The target is a VOC family protein from an unclassified Meiothermus.

Target sequence: MDRMQHIALRTNRFEASIAFYAEVLGLSDIRVNLETGHLWVNLAEGFVLRFDHVDEAPDPSALVYLGLELENFAAVDERFSRVSLHTSIERDLREEYRHKQGPYGFIVRDPNGYRIKVFKYNVPESSKLAT

Starting minibinder sequence: NEEDSLFVPVKPAGPNAISTFSSRNKRYLETTKSRIKEKFGVKVKTKKNSFSIQTDFKEAMEIIKFAREILKELLA

The two are predicted to dock like this:
Amino acid sequence: MDRMQHIALRTNRFEASIAFYAEVLGLSDIRVNLETGHLWVNLAEGFVLRFDHVDEAPDPSALVYLGLELENFAAVDERFSRVSLHTSIERDLREEYRHKQGPYGFIVRDPNGYRIKVFKYNVPESSKLAT
Amino acid sequence: NEEDSLFVPVKPAGPNAISTFSSRNKRYLETTKSRIKEKFGVKVKTKKNSFSIQTDFKEAMEIIKFAREILKELLA
């Protein structure tokens, strides 16, 4: 079975991008290749979000968002608190999806304007038992 | 080629960042380490093919930016 192994995006905000994923999002598996100018955000199952350092600002508009799914709702709440200390939240979805099926989470922009949706998909017990 | 590159794993440590500069290229490592210590006055923890620094994120990003400029000089 084929799987997506990575996505490569451009950044002209290289150091700010490193700090966003390491400090703001608190991700612990961040690598930088200083020779090539590549930032690697290593995620579960060997998936890589890669940023290539370029001189011009990228156009983030075609990318609606990237979904970062966390382990559970408590993890989402903890990450929301962490991110809020550093930057504004573009959209808070937690109340909307607290009791219905969908992404319990929030959306934040990285320094390049790429949206990151940080969430846990909610499948309420009532929706599982519905007939 | 990738084995000779200068890599920097960056990990959060509470309010700080631990930046680990790693390379099999001894010239990249020793030159970068020496220049960083001189410019920033930071203490480093040295291992066989790496050195690490703990600072706040603002200083860590300045150090990484500086290290990349040093590497550009070495590659020129």
């Amino acid at each position: 079975m084929d799987r997506m192994q990575h996505i490569a995006l451009r950044t002209n905000r290289f150091e700010a991008s490193i700090a966003f994923y390491a400090e703001v999002l608190g991700l612990s598996d961040i690598r930088v290749n200083l020779e090539t100018g590549h930032l690697w955000v290593n995620l579960a199952e060997g998936f890589v979000l890669r940023f290539d350092h370029v001189d011009e600002a990228p156009d983030p508009s075609a990318l609606v968002y990237l979904g970062l799914e966390l382990e559970n709702f408590a993890a989402v709440d903890e990450r929301f608190s962490r991110v809020s200390l550093h930057t504004s939240i573009e959209r808070d979805l937690r109340e909307e999806y607290r009791h219905k099926q969908g992404p319990y989470g929030f959306i934040v922009r990285d320094p390049n304007g790429y949206r990151i949706k940080v969430f846990k998909y909610n499948v309420p017990e009532s929706s599982k038992l519905a007939t | 080629n990738e084995e000779d590159s200068l890599f920097v794993p960056v990990k959060p440590a509470g309010p700080n960042a631990i930046s680990t500069f790693s390379s099999r290229n001894k010239r990249y490592l020793e030159t970068t380490k020496s220049r960083i210590k001189e410019k920033f006055g930071v203490k480093v923890k040295t291992k066989k093919n790496s050195f690490s620094i703990q600072t706040d994120f603002k200083e860590a990003m300045e150090i990484i930016k500086f290290a990349r400029e040093i590497l550009k000089e070495l590659l020129a």

All structures and binding effects described here are predicted by computation, and none has been measured in a laboratory.

## Mutant 1: F7M

Binder Phe7, in the first strand, rests against target Asn33. Variant F7M is predicted to enhance affinity and becomes the current lead. Met7 keeps the Asn33 contact and also reaches target Val32, perhaps because a flexible side chain follows the target's strand more easily than a rigid ring.

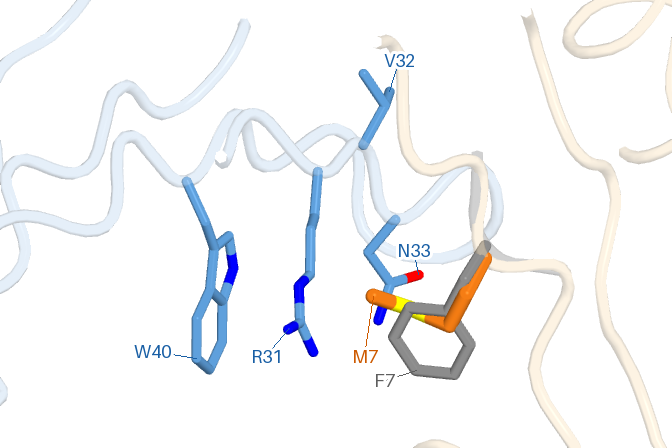
F7M beside target Arg31, Val32, Asn33 and Trp40, with the old side chain gray, the new one orange and target residues blue. Here and below, any dashes link polar atoms that lie close in one sampled model; the description keeps to bonds found in a majority of the models.

## Mutant 2: S52T and L71M

Binder Ser52, in the fourth strand, has no lasting contact with the target, while Leu71, in the second helix, lies against target Leu34 and Glu35. This double mutant is modelled as a better binder than the current lead, and both replacements carry forward.

Thr52 likewise stays off the target, and Met71 keeps both of leucine's partners. Binder Arg68 gains a hydrogen bond to the target's Leu34 backbone and stops leaning on target His53. That shift might help, but neither replacement can be credited individually.

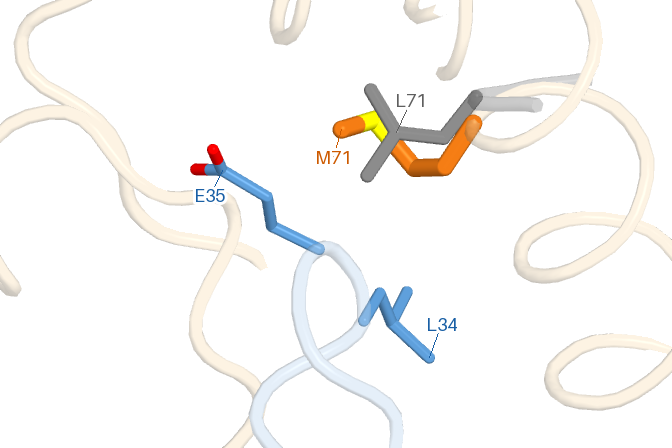
L71M beside target Leu34 and Glu35.

## Mutant 3: V8I

Binder Val8, in the first strand, forms a backbone hydrogen bond with target Val32 and touches target Leu34. There is reason to expect that V8I makes binding much weaker, so valine stays.

Ile8 keeps both interactions and adds contact with Val32, and binder Arg68 gains a salt bridge to target Glu15. However, Arg68 and binder Phe21 both lose interactions with Leu34. The pocket may be too snug for even one extra carbon.

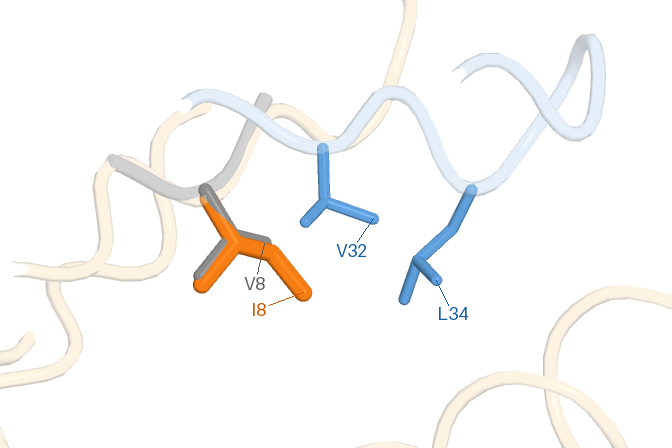
V8I beside target Val32 and Leu34.

## Mutant 4: E2D

Binder Glu2, in the N-terminal loop, lies against target Trp40. Variant E2D is predicted to roughly preserve affinity and is not adopted. The shorter Asp2 only grazes target Asn33 and Trp40, which suggests that the original contact contributes little.

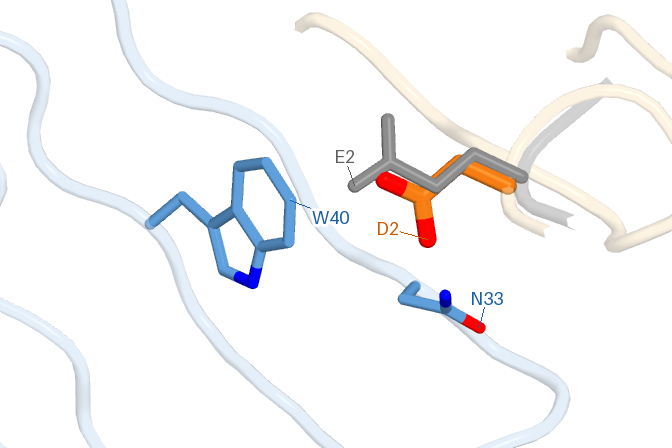
E2D beside target Asn33 and Trp40.

## Mutant 5: V8L and F57W

Binder Val8 sits at target Val32 and Leu34, and Phe57, in the second helix, covers Ala22 and Glu23 of a target helix. The pair is modelled as a worse binder than the current lead, which stays in place.

Leu8 keeps the backbone bond and touches both Val32 and Leu34, while Trp57 extends to target Ala19. Among other shifts, binder Met61 loses target Ile18, and binder Arg68 loses its bond to Leu34. Crowding at position 8 would fit the isoleucine result, but the bulkier tryptophan could also be responsible.

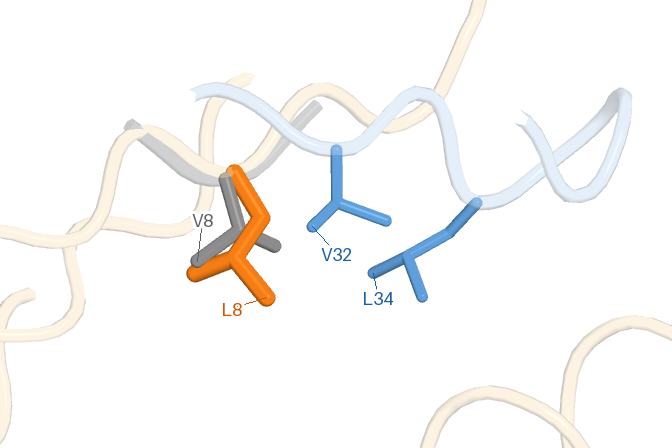
V8L beside target Val32 and Leu34.

## Mutant 6: S5P

Binder Ser5, in the loop before the first strand, touches target Glu35 and hydrogen-bonds to it. We can expect S5P to make binding much weaker, and serine is retained.

Pro5 still touches Glu35, but the hydrogen bond disappears, as does the contact between binder Glu2 and target Trp40. Proline has neither a hydroxyl nor a backbone NH to donate, and it restricts the loop's shape. Either property could explain the loss.

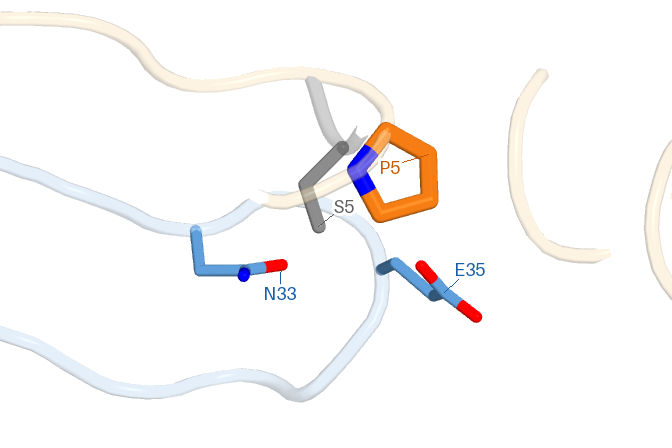
S5P beside target Asn33 and Glu35.

## Mutant 7: M7F

In the current lead, binder Met7 rests against target Asn33. Variant M7F, which restores the original residue, is predicted to lower affinity, so methionine stays.

Phe7 touches target Arg31 as well as Asn33, and binder Glu2 leaves target Trp40. The result agrees with the first mutant, although the contacts offer no clear reason for it.

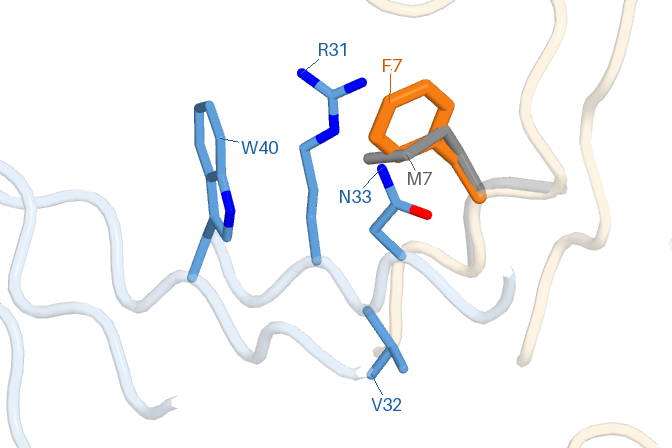
M7F beside target Arg31, Val32, Asn33 and Trp40.

## Mutant 8: P9A

Binder Pro9, in the first strand, only brushes target Ile30 and Arg31. The P9A variant is modelled as a better binder than the current lead and takes its place.

Ala9 makes just as little contact, but its neighbors make more: binder Met7 and Val8 settle against target Val32, and binder Lys11 meets target Ser28. Proline fits poorly in most β-strands, so removing it probably lets this one lie closer along the target.

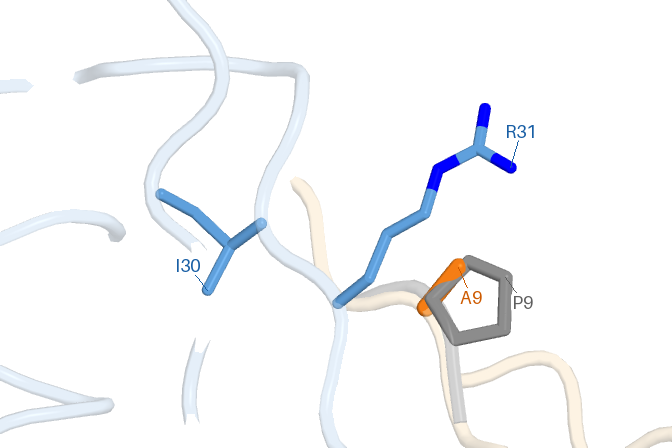
P9A beside target Ile30 and Arg31.

## Mutant 9: E2R and A9D

Binder Glu2 lies against target Trp40, and Ala9 skims target Ile30 and Arg31. Together, E2R and A9D are expected to make binding neither stronger nor weaker, and neither is kept.

Arg2 only grazes target Asn33, while Asp9 rests against Arg31 and forms a salt bridge with it. Binder Met7 moves from target Val32 to Arg31. An exposed salt bridge often barely repays the cost of shedding water, though the two replacements might also offset each other.

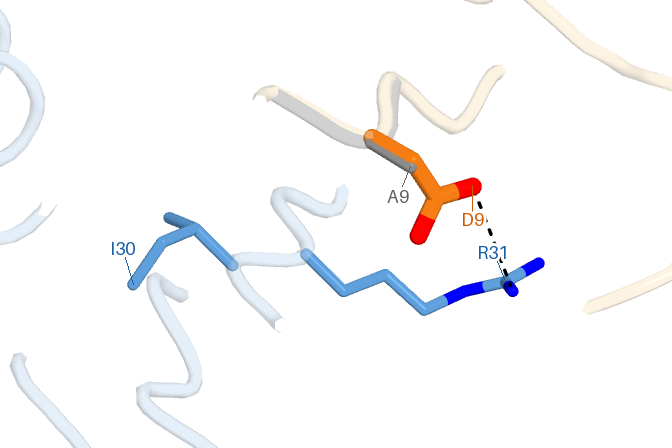
A9D beside target Ile30 and Arg31.

## Mutant 10: M61N

Binder Met61, in the second helix, spans target Glu15, Ile18 and Ala19. Variant M61N is predicted to lower affinity sharply and is set aside.

Asn61 reaches only Glu15, and binder Arg68 trades its bond to the target's Leu34 backbone for closer contact with target His53. A short, polar side chain cannot cover Ile18 and Ala19 as methionine does, and exposing that hydrophobic patch is the likely cost.

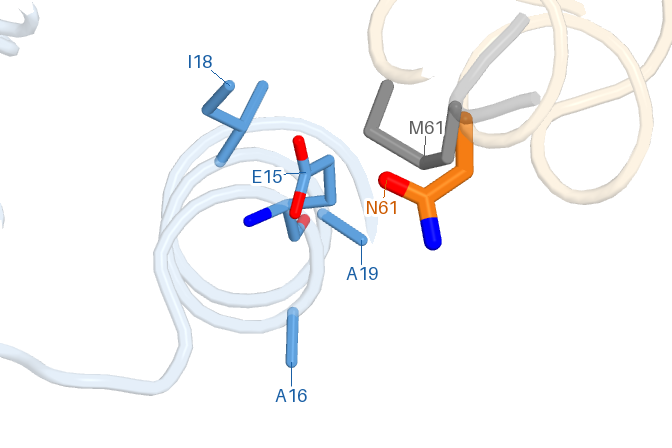
M61N beside target Glu15, Ala16, Ile18 and Ala19.

## Mutant 11: Y28F

Binder Tyr28, in the first helix, has only marginal contact with target Glu35. The Y28F variant is modelled as about as good a binder as the current lead, which is unchanged. Phe28 is equally peripheral, so the tyrosine hydroxyl appears to do little for this interface.

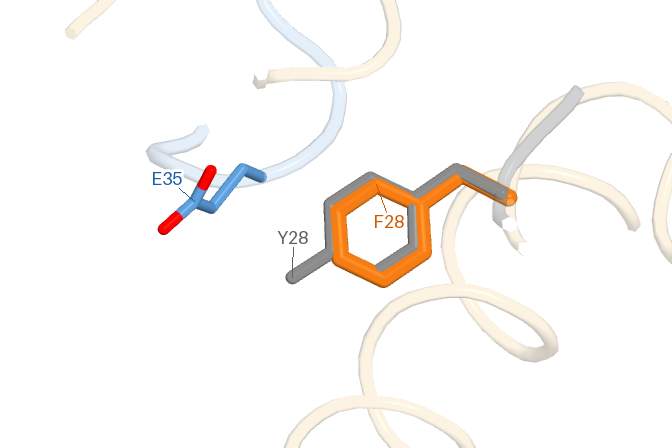
Y28F beside target Glu35.

## Mutant 12: K65R

Binder Lys65, in the second helix, lies against target Glu15. There is reason to expect that K65R leaves binding about the same, and lysine stays. Arg65 makes the same contact, and either long, positively charged side chain seems to suit this acidic neighbor.

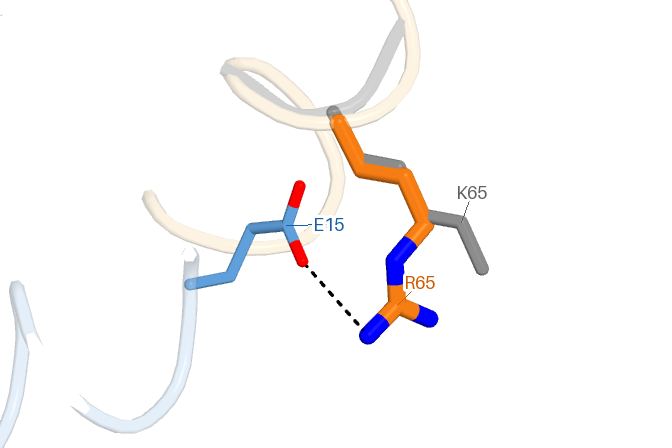
K65R beside target Glu15.

## Mutant 13: M7F

With Ala9 in the current lead, binder Met7 touches both target Val32 and Asn33. On this background, variant M7F is predicted to roughly preserve affinity, and it is not adopted.

Phe7 keeps Asn33, gives up Val32 and reaches target Trp40. The same replacement is unfavorable alongside Pro9, so the altered strand may accommodate the ring better. A preference seen in one background need not survive a nearby change.

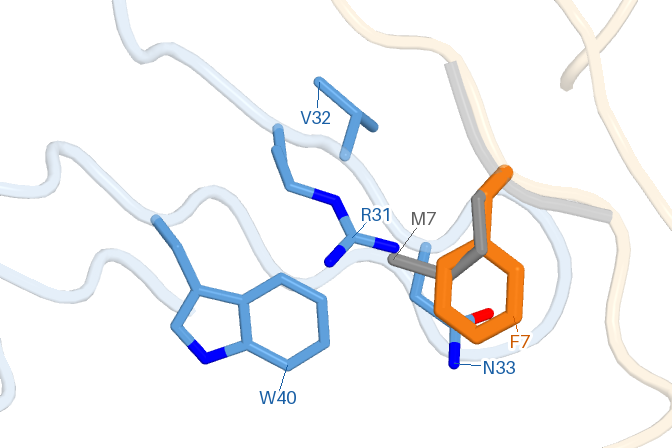
M7F beside target Arg31, Val32, Asn33 and Trp40.

## Mutant 14: K65N and M71W

Binder Lys65 touches target Glu15, and Met71 touches target Leu34 and Glu35. This combination is modelled as a worse binder than the current lead and is dropped.

Asn65 still meets Glu15 but carries no charge, and Trp71 retains only Glu35. Among other rearrangements, binder Phe21 loses Leu34, binder Val8 loses some contact with target Val32, and binder Asp4 comes close to the like-charged Glu35. Tryptophan may disrupt the fit around Leu34, but its effect cannot be separated from the lost charge at position 65.

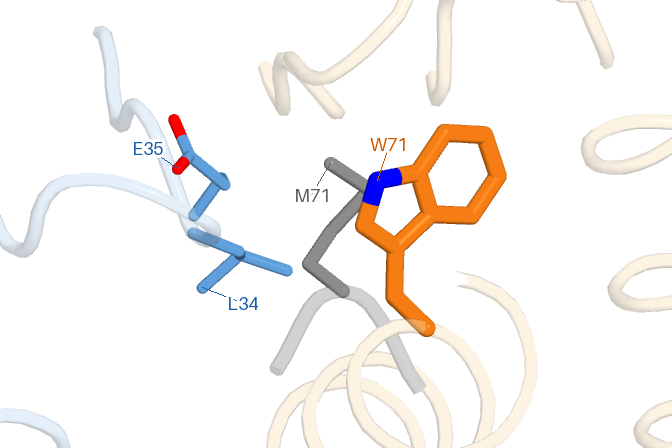
M71W beside target Leu34 and Glu35.

## Mutant 15: F57L

Binder Phe57 covers target Ala22 and Glu23. We can expect F57L to make binding weaker, so phenylalanine remains.

Leu57 touches target Ala19 and Glu23 but leaves Ala22. Binder Pro12 shifts onto Ala22 and away from target Gly26 and Ser28, and binder Lys11 also loses Ser28. The ring probably fills this space in a way that keeps the end of the first strand in position.

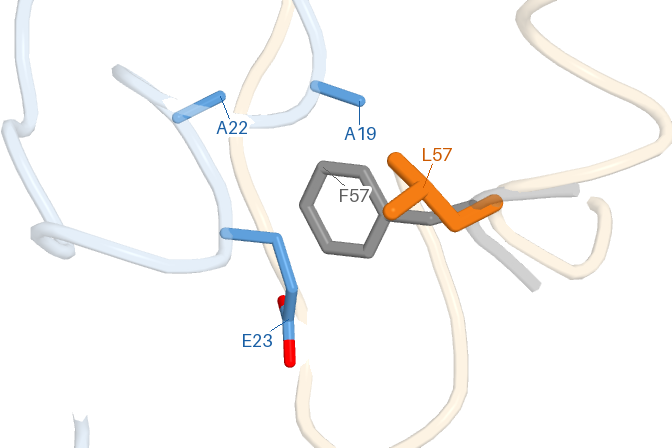
F57L beside target Ala19, Ala22 and Glu23.

## Mutant 16: M71L

Binder Met71 lies against target Leu34 and Glu35. Variant M71L is predicted to leave affinity about the same, and methionine is kept.

Leu71 touches both residues too. Binder Arg68 returns to leaning on target His53 and loses its bond to the Leu34 backbone, while binder Ser5 makes less contact with Glu35. That Arg68 bond therefore looks dispensable. The result also cautions against crediting Met71 for the gain in mutant 2, although the background has changed since then.

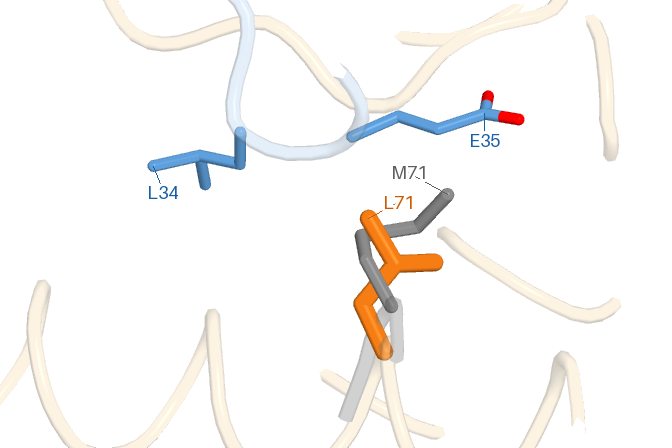
M71L beside target Leu34 and Glu35.

## Mutant 17: E2D and V8R

Binder Glu2 touches target Trp40, while Val8 nestles against target Val32 and Leu34 and shares a backbone hydrogen bond with Val32. The double mutant is modelled as a far worse binder than the current lead and is discarded.

No reliable bound arrangement emerges, so its contacts cannot be described. Since E2D alone has little effect on an earlier lead, Arg8 is the likelier cause: it would put a large, charged side chain into a tight hydrophobic site.

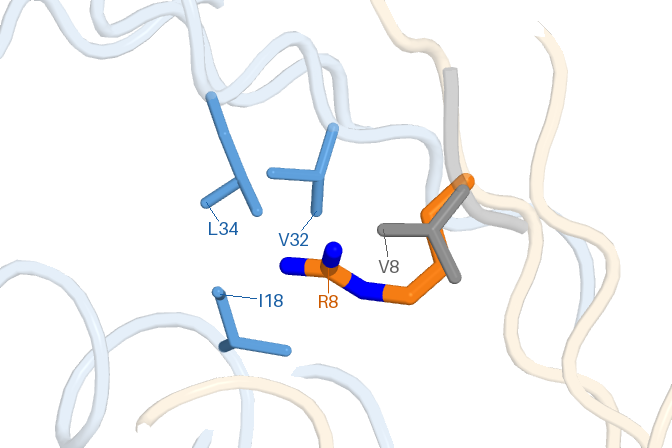
V8R beside target Ile18, Val32 and Leu34.

## Mutant 18: E2A

Binder Glu2 again starts against target Trp40. There is reason to expect that E2A makes binding neither stronger nor weaker, and glutamate stays. Ala2 has no persistent contact with the target, further evidence that this end of the binder matters little.

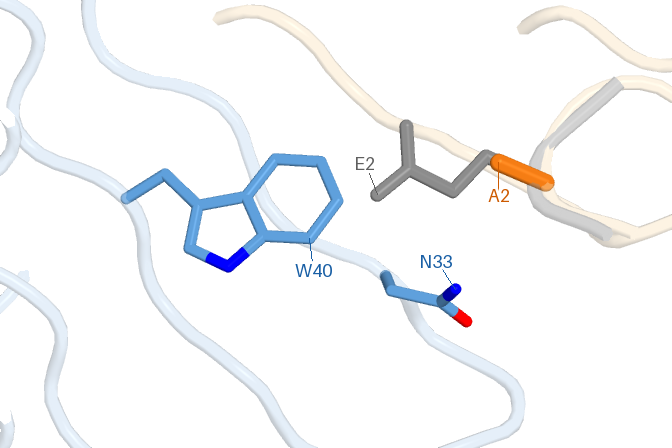
E2A beside target Asn33 and Trp40.

## The final design

The best design overall is mutant 8, which carries F7M, P9A, S52T and L71M. It is predicted to bind far better than the starting design, and its interface is modelled with confidence.

Final sequence: NEEDSLMVAVKPAGPNAISTFSSRNKRYLETTKSRIKEKFGVKVKTKKNSFTIQTDFKEAMEIIKFAREIMKELLA

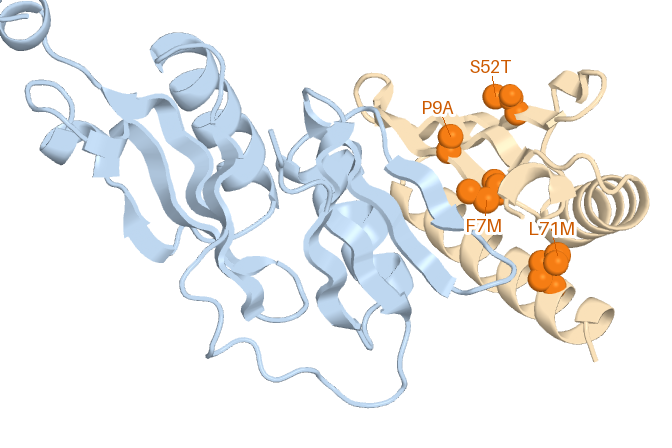
The whole final complex, with the target pale blue, the binder pale orange and the side chains that differ from the start shown as orange spheres.

## What this target wants

The predictions favor a binder strand paired with the target's backbone, with binder Leu6, Val8 and Val10 bonding to target Leu34, Val32 and Ile30, respectively. Position 8 does best with a small hydrophobic valine, and every larger residue tried there appears in a mutant predicted to bind worse. Alanine is preferred to proline at position 9. Methionine suits position 7, as does phenylalanine once Ala9 is present. Just before the strand, binder position 5 favors serine, which can hydrogen-bond to target Glu35.

On the binder's second helix, the predictions favor a long hydrophobic side chain at position 61 over target Ile18 and Ala19, and phenylalanine at 57 over target Ala22. Lysine or arginine serves at 65 beside target Glu15, and methionine or leucine at 71 beside target Leu34. Binder positions 2 and 28 tolerate the replacements tried.

The changes to avoid, by these predictions, are proline at binder position 5 or 9, bulk or charge at 8, a short polar residue at 61 and leucine at 57. Tryptophan at 57 or 71 and asparagine at 65 are doubtful, though each is tested only alongside another replacement.